The starting design is a 63-residue minibinder that lays two strands, a proline-rich loop and a helix against its target, a methyltransferase domain-containing protein from Streptomyces.

Target: MTDEREHGDTTAQPPDWDARAARFDDEPDHGLRDPAVRSAWAARLSSWLPGHPAEVLCGPAEAPPVGERRFDVVLVRHVLWALPDQARALRHWRRLLRPGGRFVLVEGVWGELHLVGVPADRLLALLAPLTAGARVERLSGDSVLWGKEVTDERYAVVAGV

Starting design: VYAFIRLLEAEDGRPGLVLDLPPPSPPHPEPHPFTREDYEEADLFDELLEEVGEAAAERARAR

Co-folded model of the target and the binder:
């Protein structure tokens, strides 16, 4: 038995890394009460969305109760991460788009352990059978959106059908 | 999973749909019933969407 004891025992690494990661994960994003955050989101939303709200409700995200209505833009922000079957949800939402319409999917991978969220490359793979093409707008570098510097993956995918 | 759902109207007849949830954060790493804070944030987001839509409509008419 000669193959198992050569692993570097890096438990001598300072615990500072773990403590730093935990503190970083605990720092909350700034919300829309912060005027700079609000202004930054206004600019992004203006670039993605038509019109203004005509109807607001709370309901099942996987199958929104919209009847026979169809849309030129379906924007989904921070919902896909919470769904048990992401591919099925995307197929449903795809049927809500008019010809020539587009998705705008705002997501990320939160925390140092990368256990929560949807990586951009995974989302692009899920969208490939449903769309004609896609681009990624990276949001992590735009710290004003969050009211702080962030290092985790945050993005919007814009994908035409 | 329940989300905030918004149907958008535009003067040019190109409607939009917005689905929105708070991103994951402690202590709620999984979906949860909406809290008071969640509803307050949703109200702020609705106000933002209204402002964005009004500005877009104004620019479209300025030609």
């Amino acid at each position: 038995m000669t193959d198992e004891r050569e692993h570097g025992d890096t438990t001598a690494q300072p615990p500072d890394w773990d403590a730093r990661a935990a503190r970083f994960d605990d720092e909350p994003d700034h919300g829309l009460r912060d005027p700079a955050v609000r202004s930054a989101w206004a600019a992004r939303l203006s670039s993605w969305l038509p019109g203004h709200p005509a109807e607001v409700l709370c309901g099942p995200a996987e199958a929104p109760p919209v009847g026979e209505r169809r849309f030129d833009v379906v924007l989904v922000r921070h919902v896909l991460w919470a769904l048990p079957d992401q591919a099925r949800a995307l197929r449903h939402w795809r049927r809500l788009l008019r010809p020539g319409g587009r998705f705008v999917l705002v997501e990320g991978v939160w925390g140092e352990l990368h256990l929560v969220g949807v990586p951009a490359d995974r989302l692009l793979a899920l969208l490939a059978p449903l769309t004609a093409g896609a681009r990624v707008e990276r949001l992590s570098g735009d710290s004003v959106l969050w009211g702080k510097e962030v290092t985790d993956e945050r993005y919007a995918v814009v994908a035409g059908v | 999973v329940y989300a905030f759902i918004r149907l958008l109207e535009a003067e040019d007849g190109r409607p939009g749909l917005v689905l929105d949830l708070p991103p994951p954060s402690p202590p709620h790493p999984e979906p949860h019933p909406f809290t008071r804070e969640d509803y307050e944030e949703a109200d702020l987001f609705d106000e933002l969407l209204e402002e964005v839509g009004e500005a877009a409509a104004e620019r479209a008419r300025a030609r």

The first strand pairs through its backbone with target residues between H52 and A61, and the second with those between D72 and R77. The loop reaches the target's W81 and W110, while the helix covers its L32, W41 and L45. All structures and binding outcomes here are computed, not measured.

## Variant 1: F4→Y/D20→L

F4→Y/D20→L is predicted to leave the binder holding the target far less tightly. In the first strand, Y4 meets target V56, whereas F4 only grazed L57. In the second, leucine cannot keep D20's salt bridge to target R77, and neighboring binder L21 loses its backbone hydrogen bond to that arginine. These losses are plausible causes, although the substitutions are not separated.

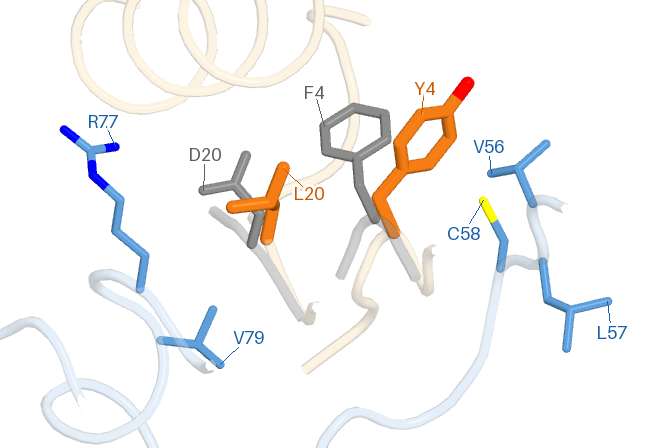
F4→Y/D20→L near target V56, L57 and R77, with old side chains gray, new ones orange and target residues blue. Throughout, dashed lines are the polar contacts of just the one model drawn; the text follows the consensus of the predictions, so the two can differ.

## Variant 2: L7→I

Scoring L7→I suggests better binding. This first-strand position keeps its backbone hydrogen bonds to target A54 and E55, while its side chain trades R69 and F71 for V66. Isoleucine branches at the β-carbon and favors extended backbones, which may steady the strand pairing. This variant becomes the current lead.

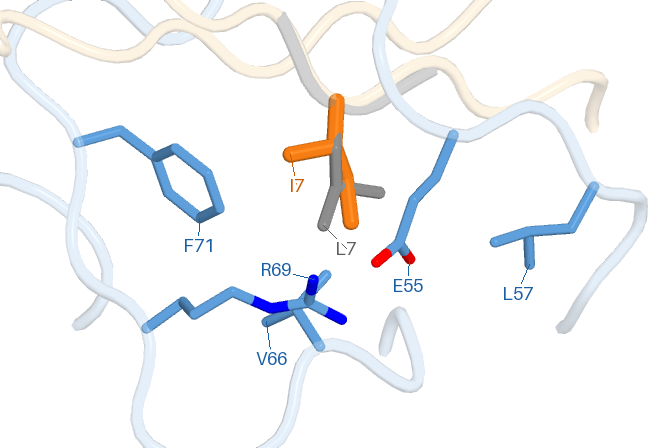
L7→I beside target E55, V66, R69 and F71.

## Variant 3: D20→Q

What D20→Q does to predicted binding, relative to the current lead, is reduce it sharply. Glutamine still hydrogen-bonds to target R77 but forms no salt bridge, and contacts with target W110, C58 and V56 disappear elsewhere. Since both neutral replacements appear in much poorer variants, the negative charge probably matters.

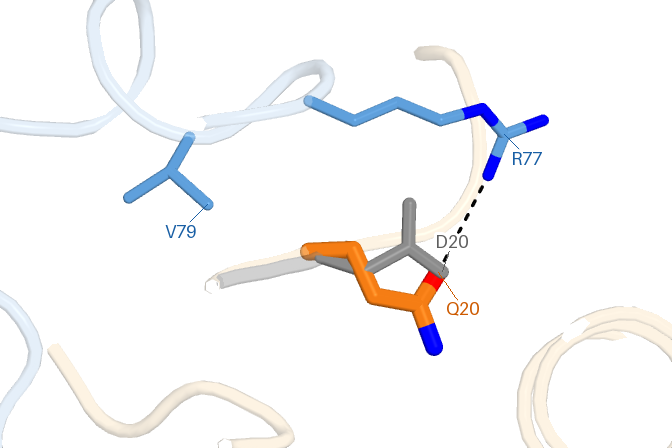
D20→Q beside target R77 and V79.

## Variant 4: D46→A

D46→A is expected to weaken binding. The helix aspartate rests against target V56, whereas alanine only brushes P53. No salt bridge is involved, so the cost may come from shortening the side chain.

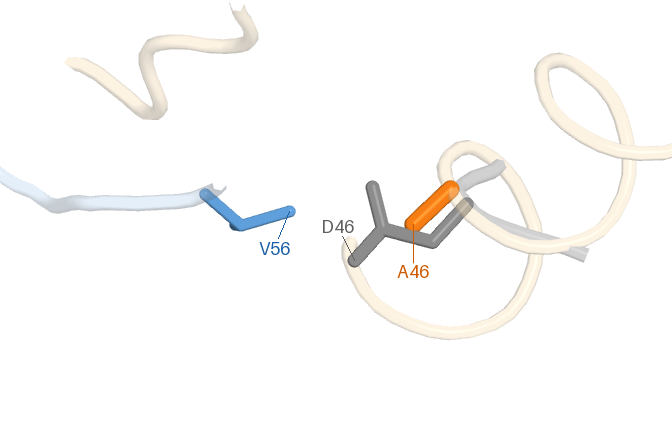
D46→A near target V56.

## Variant 5: V18→T

Scoring V18→T suggests much poorer binding. In the second strand, valine nestles against target L49 and L75. Threonine finds no lasting partner, the binder settles differently, and its P23 leaves target H78 and W110. The two side chains have similar shapes, so the likely problem is a hydroxyl in a hydrophobic site.

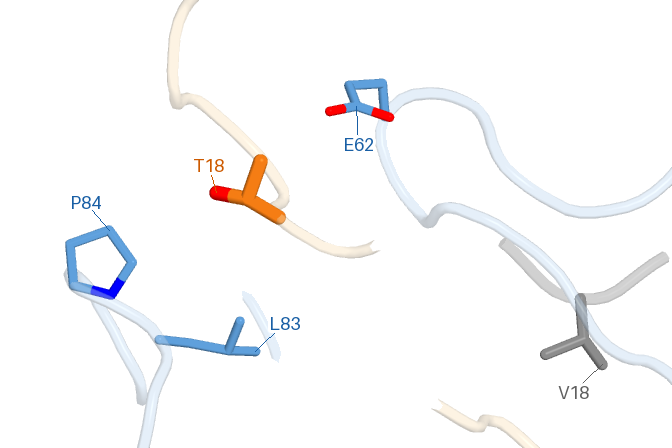
V18→T, with the old binder overlaid on the new pose, near target E62, L83 and P84.

## Variant 6: L44→V

The predicted effect of L44→V is to reduce binding. From the helix, leucine spans target L32 and R33, but the shorter valine reaches only L32. Binder E41 gains a salt bridge to R33 while losing its packing against target G31 and L32, apparently a poor exchange.

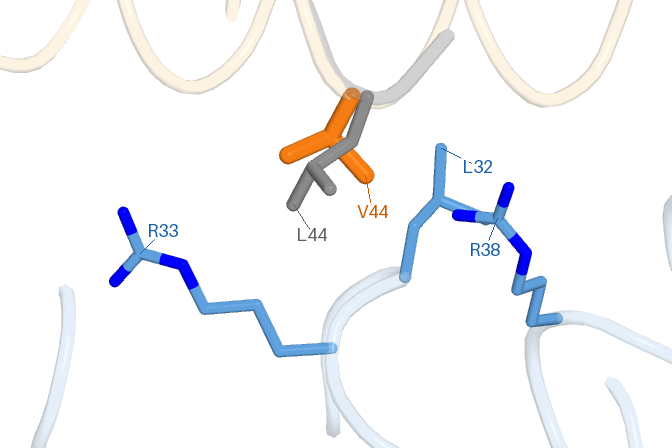
L44→V beside target L32, R33 and R38.

## Variant 7: L17→I/P24→E/E51→Y

As modelled, L17→I/P24→E/E51→Y loosens binding greatly. I17 preserves the second strand's contacts. In the loop, however, E24 abandons proline's seat among target F24, W81, W110 and V116, a nonpolar patch ill suited to a charge. In the helix, Y51 gives up the salt bridge to target R38, and the whole binder moves. Either loss could contribute.

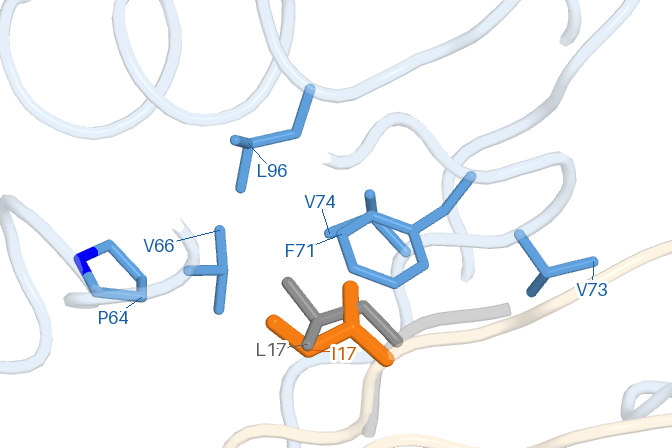
L17→I among target F71, V73 and V74.

## Variant 8: P31→H/E40→R/E50→D

Scoring P31→H/E40→R/E50→D points to far weaker predicted binding. Histidine loses the loop proline's contact with target W81 and A82. In the helix, R40 places a positive charge beside target R33, replacing a salt bridge with likely repulsion, and the shorter D50 drops a hydrogen bond to target H52. Their individual costs are unresolved.

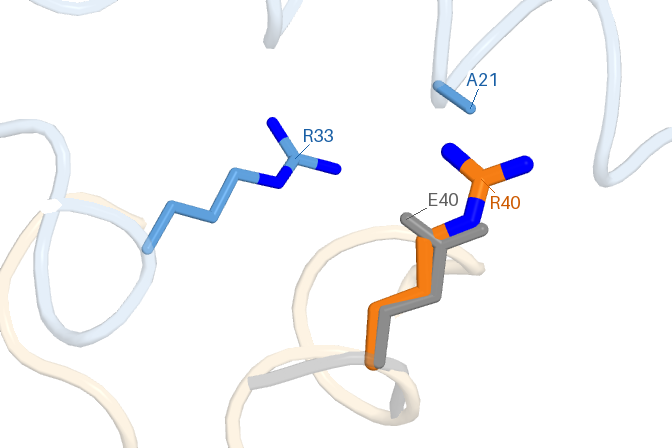
E40→R, with the old binder overlaid on the new pose, near target A21 and R33.

## Variant 9: P15→E/E50→Y

Relative to the current lead, P15→E/E50→Y is predicted to improve binding. Unlike proline, glutamate has a backbone NH to donate, and the second strand gains a hydrogen bond with target V73. E15 also forms a salt bridge to target R98. Y50 exchanges a hydrogen bond to target H52 for packing against H52 and P53. Either substitution may help, and both enter the current lead.

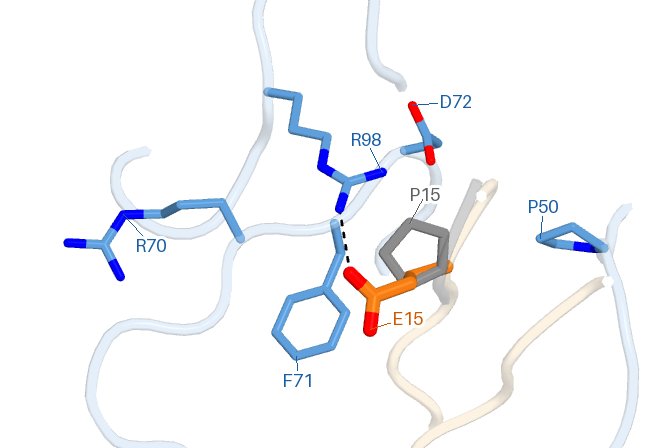
P15→E beside target F71, D72 and R98.

## Variant 10: L21→G/P26→A/Y50→R

L21→G/P26→A/Y50→R is expected to tighten binding. G21 keeps the backbone hydrogen bond to target R77 but releases V79, which binder A3 now touches. In the loop, A26 meets target F24, where proline only skimmed D25. R50 stays against target P53 and adds a hydrogen bond to its backbone. No substitution can be credited alone, and all three are carried forward.

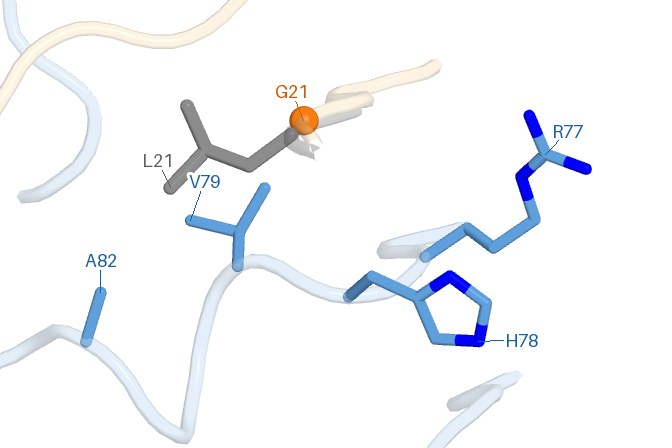
L21→G beside target R77, H78 and V79.

## Variant 11: A10→L/E15→K/E47→Q

Scoring A10→L/E15→K/E47→Q suggests essentially unchanged binding. At the first strand's end, L10 trades target P50 for L49 and V73. K15 loses the salt bridge to target R98 but retains the backbone pairing, and helix position 47 remains marginal to target R38. Either the bridge is dispensable or new packing offsets its loss. The current lead stands.

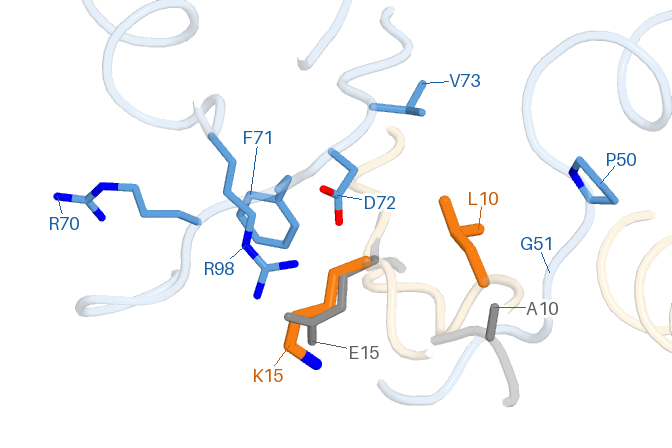
A10→L/E15→K near target P50, F71, V73 and R98.

## Variant 12: E30→M/F45→N/L48→Y

What E30→M/F45→N/L48→Y does to modelled binding is reduce it greatly. Loop position 30 had little contact to lose. In the helix, however, the small, polar N45 forfeits phenylalanine's contacts with target L32, L45 and R77. The bulkier Y48 keeps target L32 but loses R38, W41, A42 and L45. Disruption of this largely hydrophobic face is the likeliest explanation.

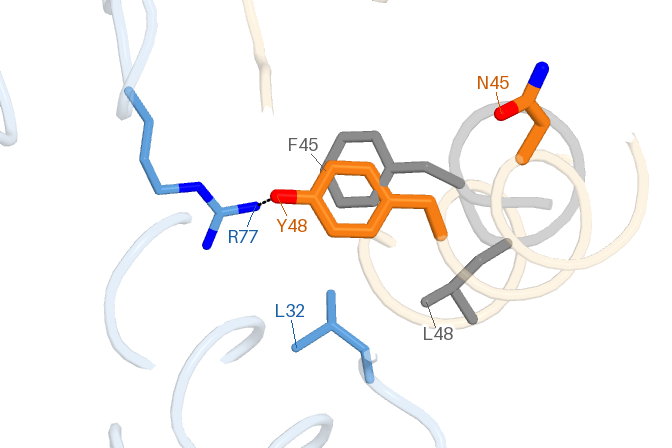
F45→N/L48→Y, with the old binder overlaid on the new pose, near target L32 and R77.

## Variant 13: R14→Q

R14→Q leaves predicted binding about as tight as before. Both side chains lie against target P50 and D72 from the second strand, and the arginine makes no salt bridge there, so its charge seems unnecessary. The current lead keeps R14.

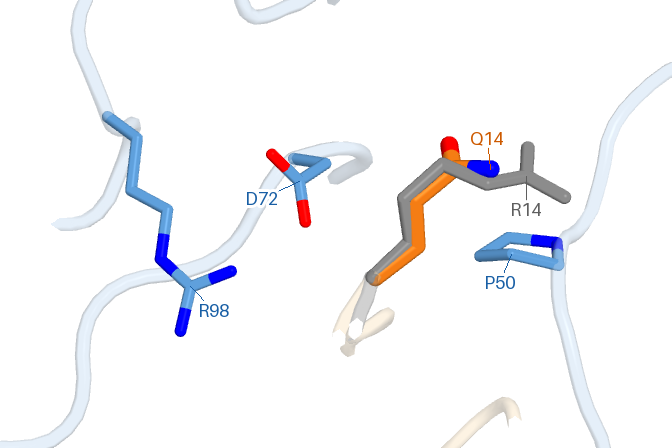
R14→Q near target P50, D72 and R98.

## Variant 14: I7→P

Scoring I7→P indicates much weaker computed binding. Proline lacks an amide hydrogen, and the backbone bond to target E55 disappears, along with side-chain contacts to R69 and F71. Binder A3 and F4 also lose packing, suggesting that the disturbance spreads along the strand.

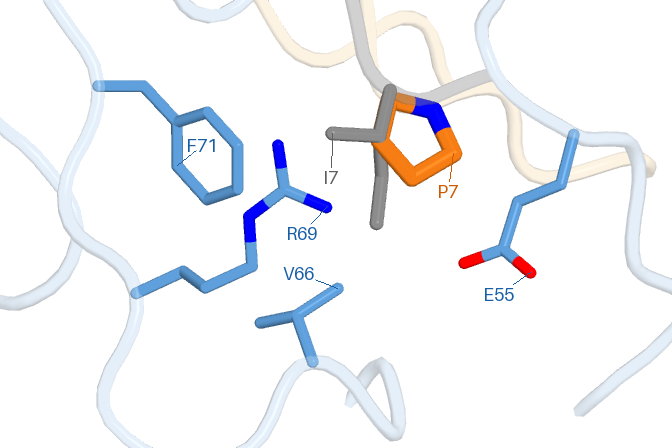
I7→P beside target E55, R69 and F71.

## Variant 15: I5→V/E15→A/E30→K

The expected effect of I5→V/E15→A/E30→K is to reduce binding. The smaller V5 keeps target L57 and P64 but loses G59. A15 retains the backbone pairing without the bridge to target R98, and K30, like glutamate, scarcely reaches target W81. Because variant 11 tolerates losing that bridge, it cannot safely be blamed alone.

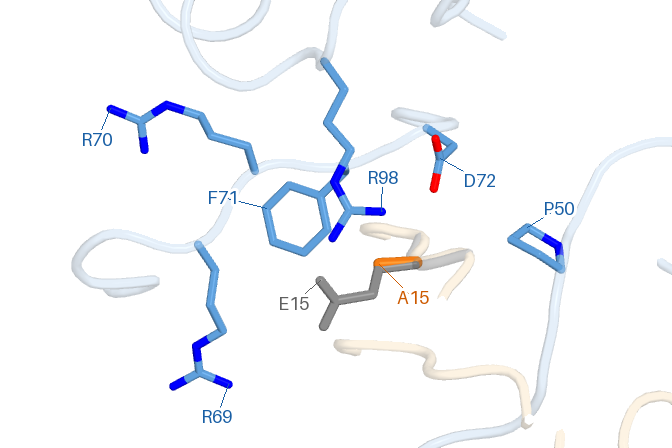
E15→A near target F71, D72 and R98.

## Variant 16: I7→M/A26→L

With I7→M/A26→L, the binder is predicted to hold the target less tightly. M7 keeps isoleucine's contacts and adds target V66, so contacts at this position do not explain the decline, though methionine lacks the β-branch that may favor the strand. L26 loses alanine's contact with target F24, which could also be responsible.

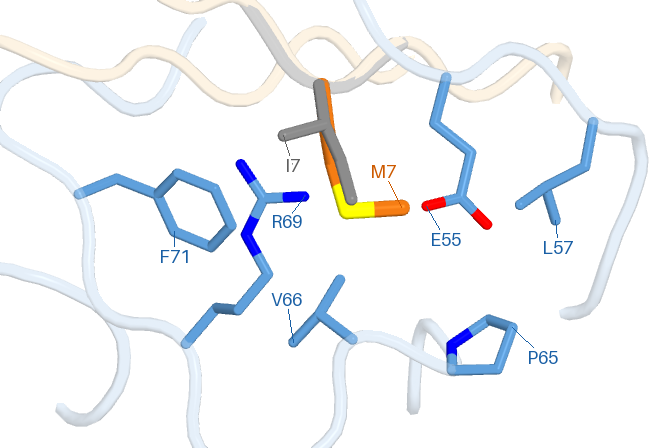
I7→M among target E55, V66, R69 and F71.

## The final design and the target's preferences

The best design overall is variant 10, which differs from the start by L7→I/P15→E/L21→G/P26→A/E50→R. It is predicted to bind far better than the starting design, with a confidently modelled interface.

Final design: VYAFIRILEAEDGREGLVLDGPPPSAPHPEPHPFTREDYEEADLFDELLREVGEAAAERARAR

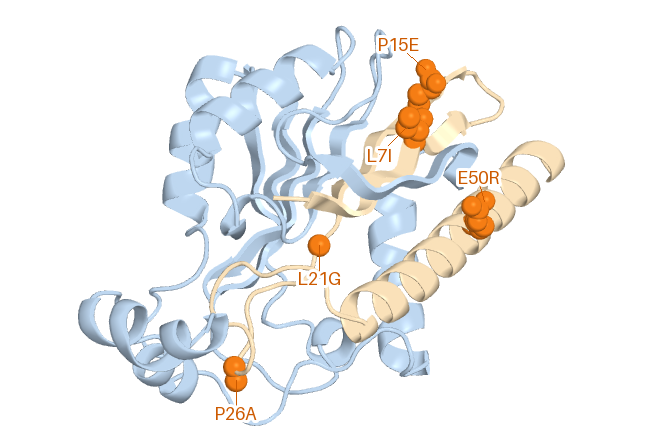
The final complex, with the target pale blue, the binder pale orange and side chains that differ from the start as orange spheres.

The predictions favor two binder strands with uninterrupted backbone pairing. Isoleucine suits position 7, position 18 needs a nonpolar side chain against target L49 and L75, and position 20 needs a negative charge facing target R77. At position 15, an available backbone NH may matter more than charge, while position 14 tolerates glutamine.

On the binder's helix, they favor leucine at 44 and aspartate over alanine at 46. Evidence from combined substitutions also supports keeping the hydrophobic F45 and L48, the acidic E40 and E51 opposite target R33 and R38, and the loop prolines 24 and 31 against target W81. G21, A26 and R50 are favored as a set. The changes to avoid are proline within the first strand, polar groups in the hydrophobic patches, and removal or reversal of the charges facing target R77, R33 and R38.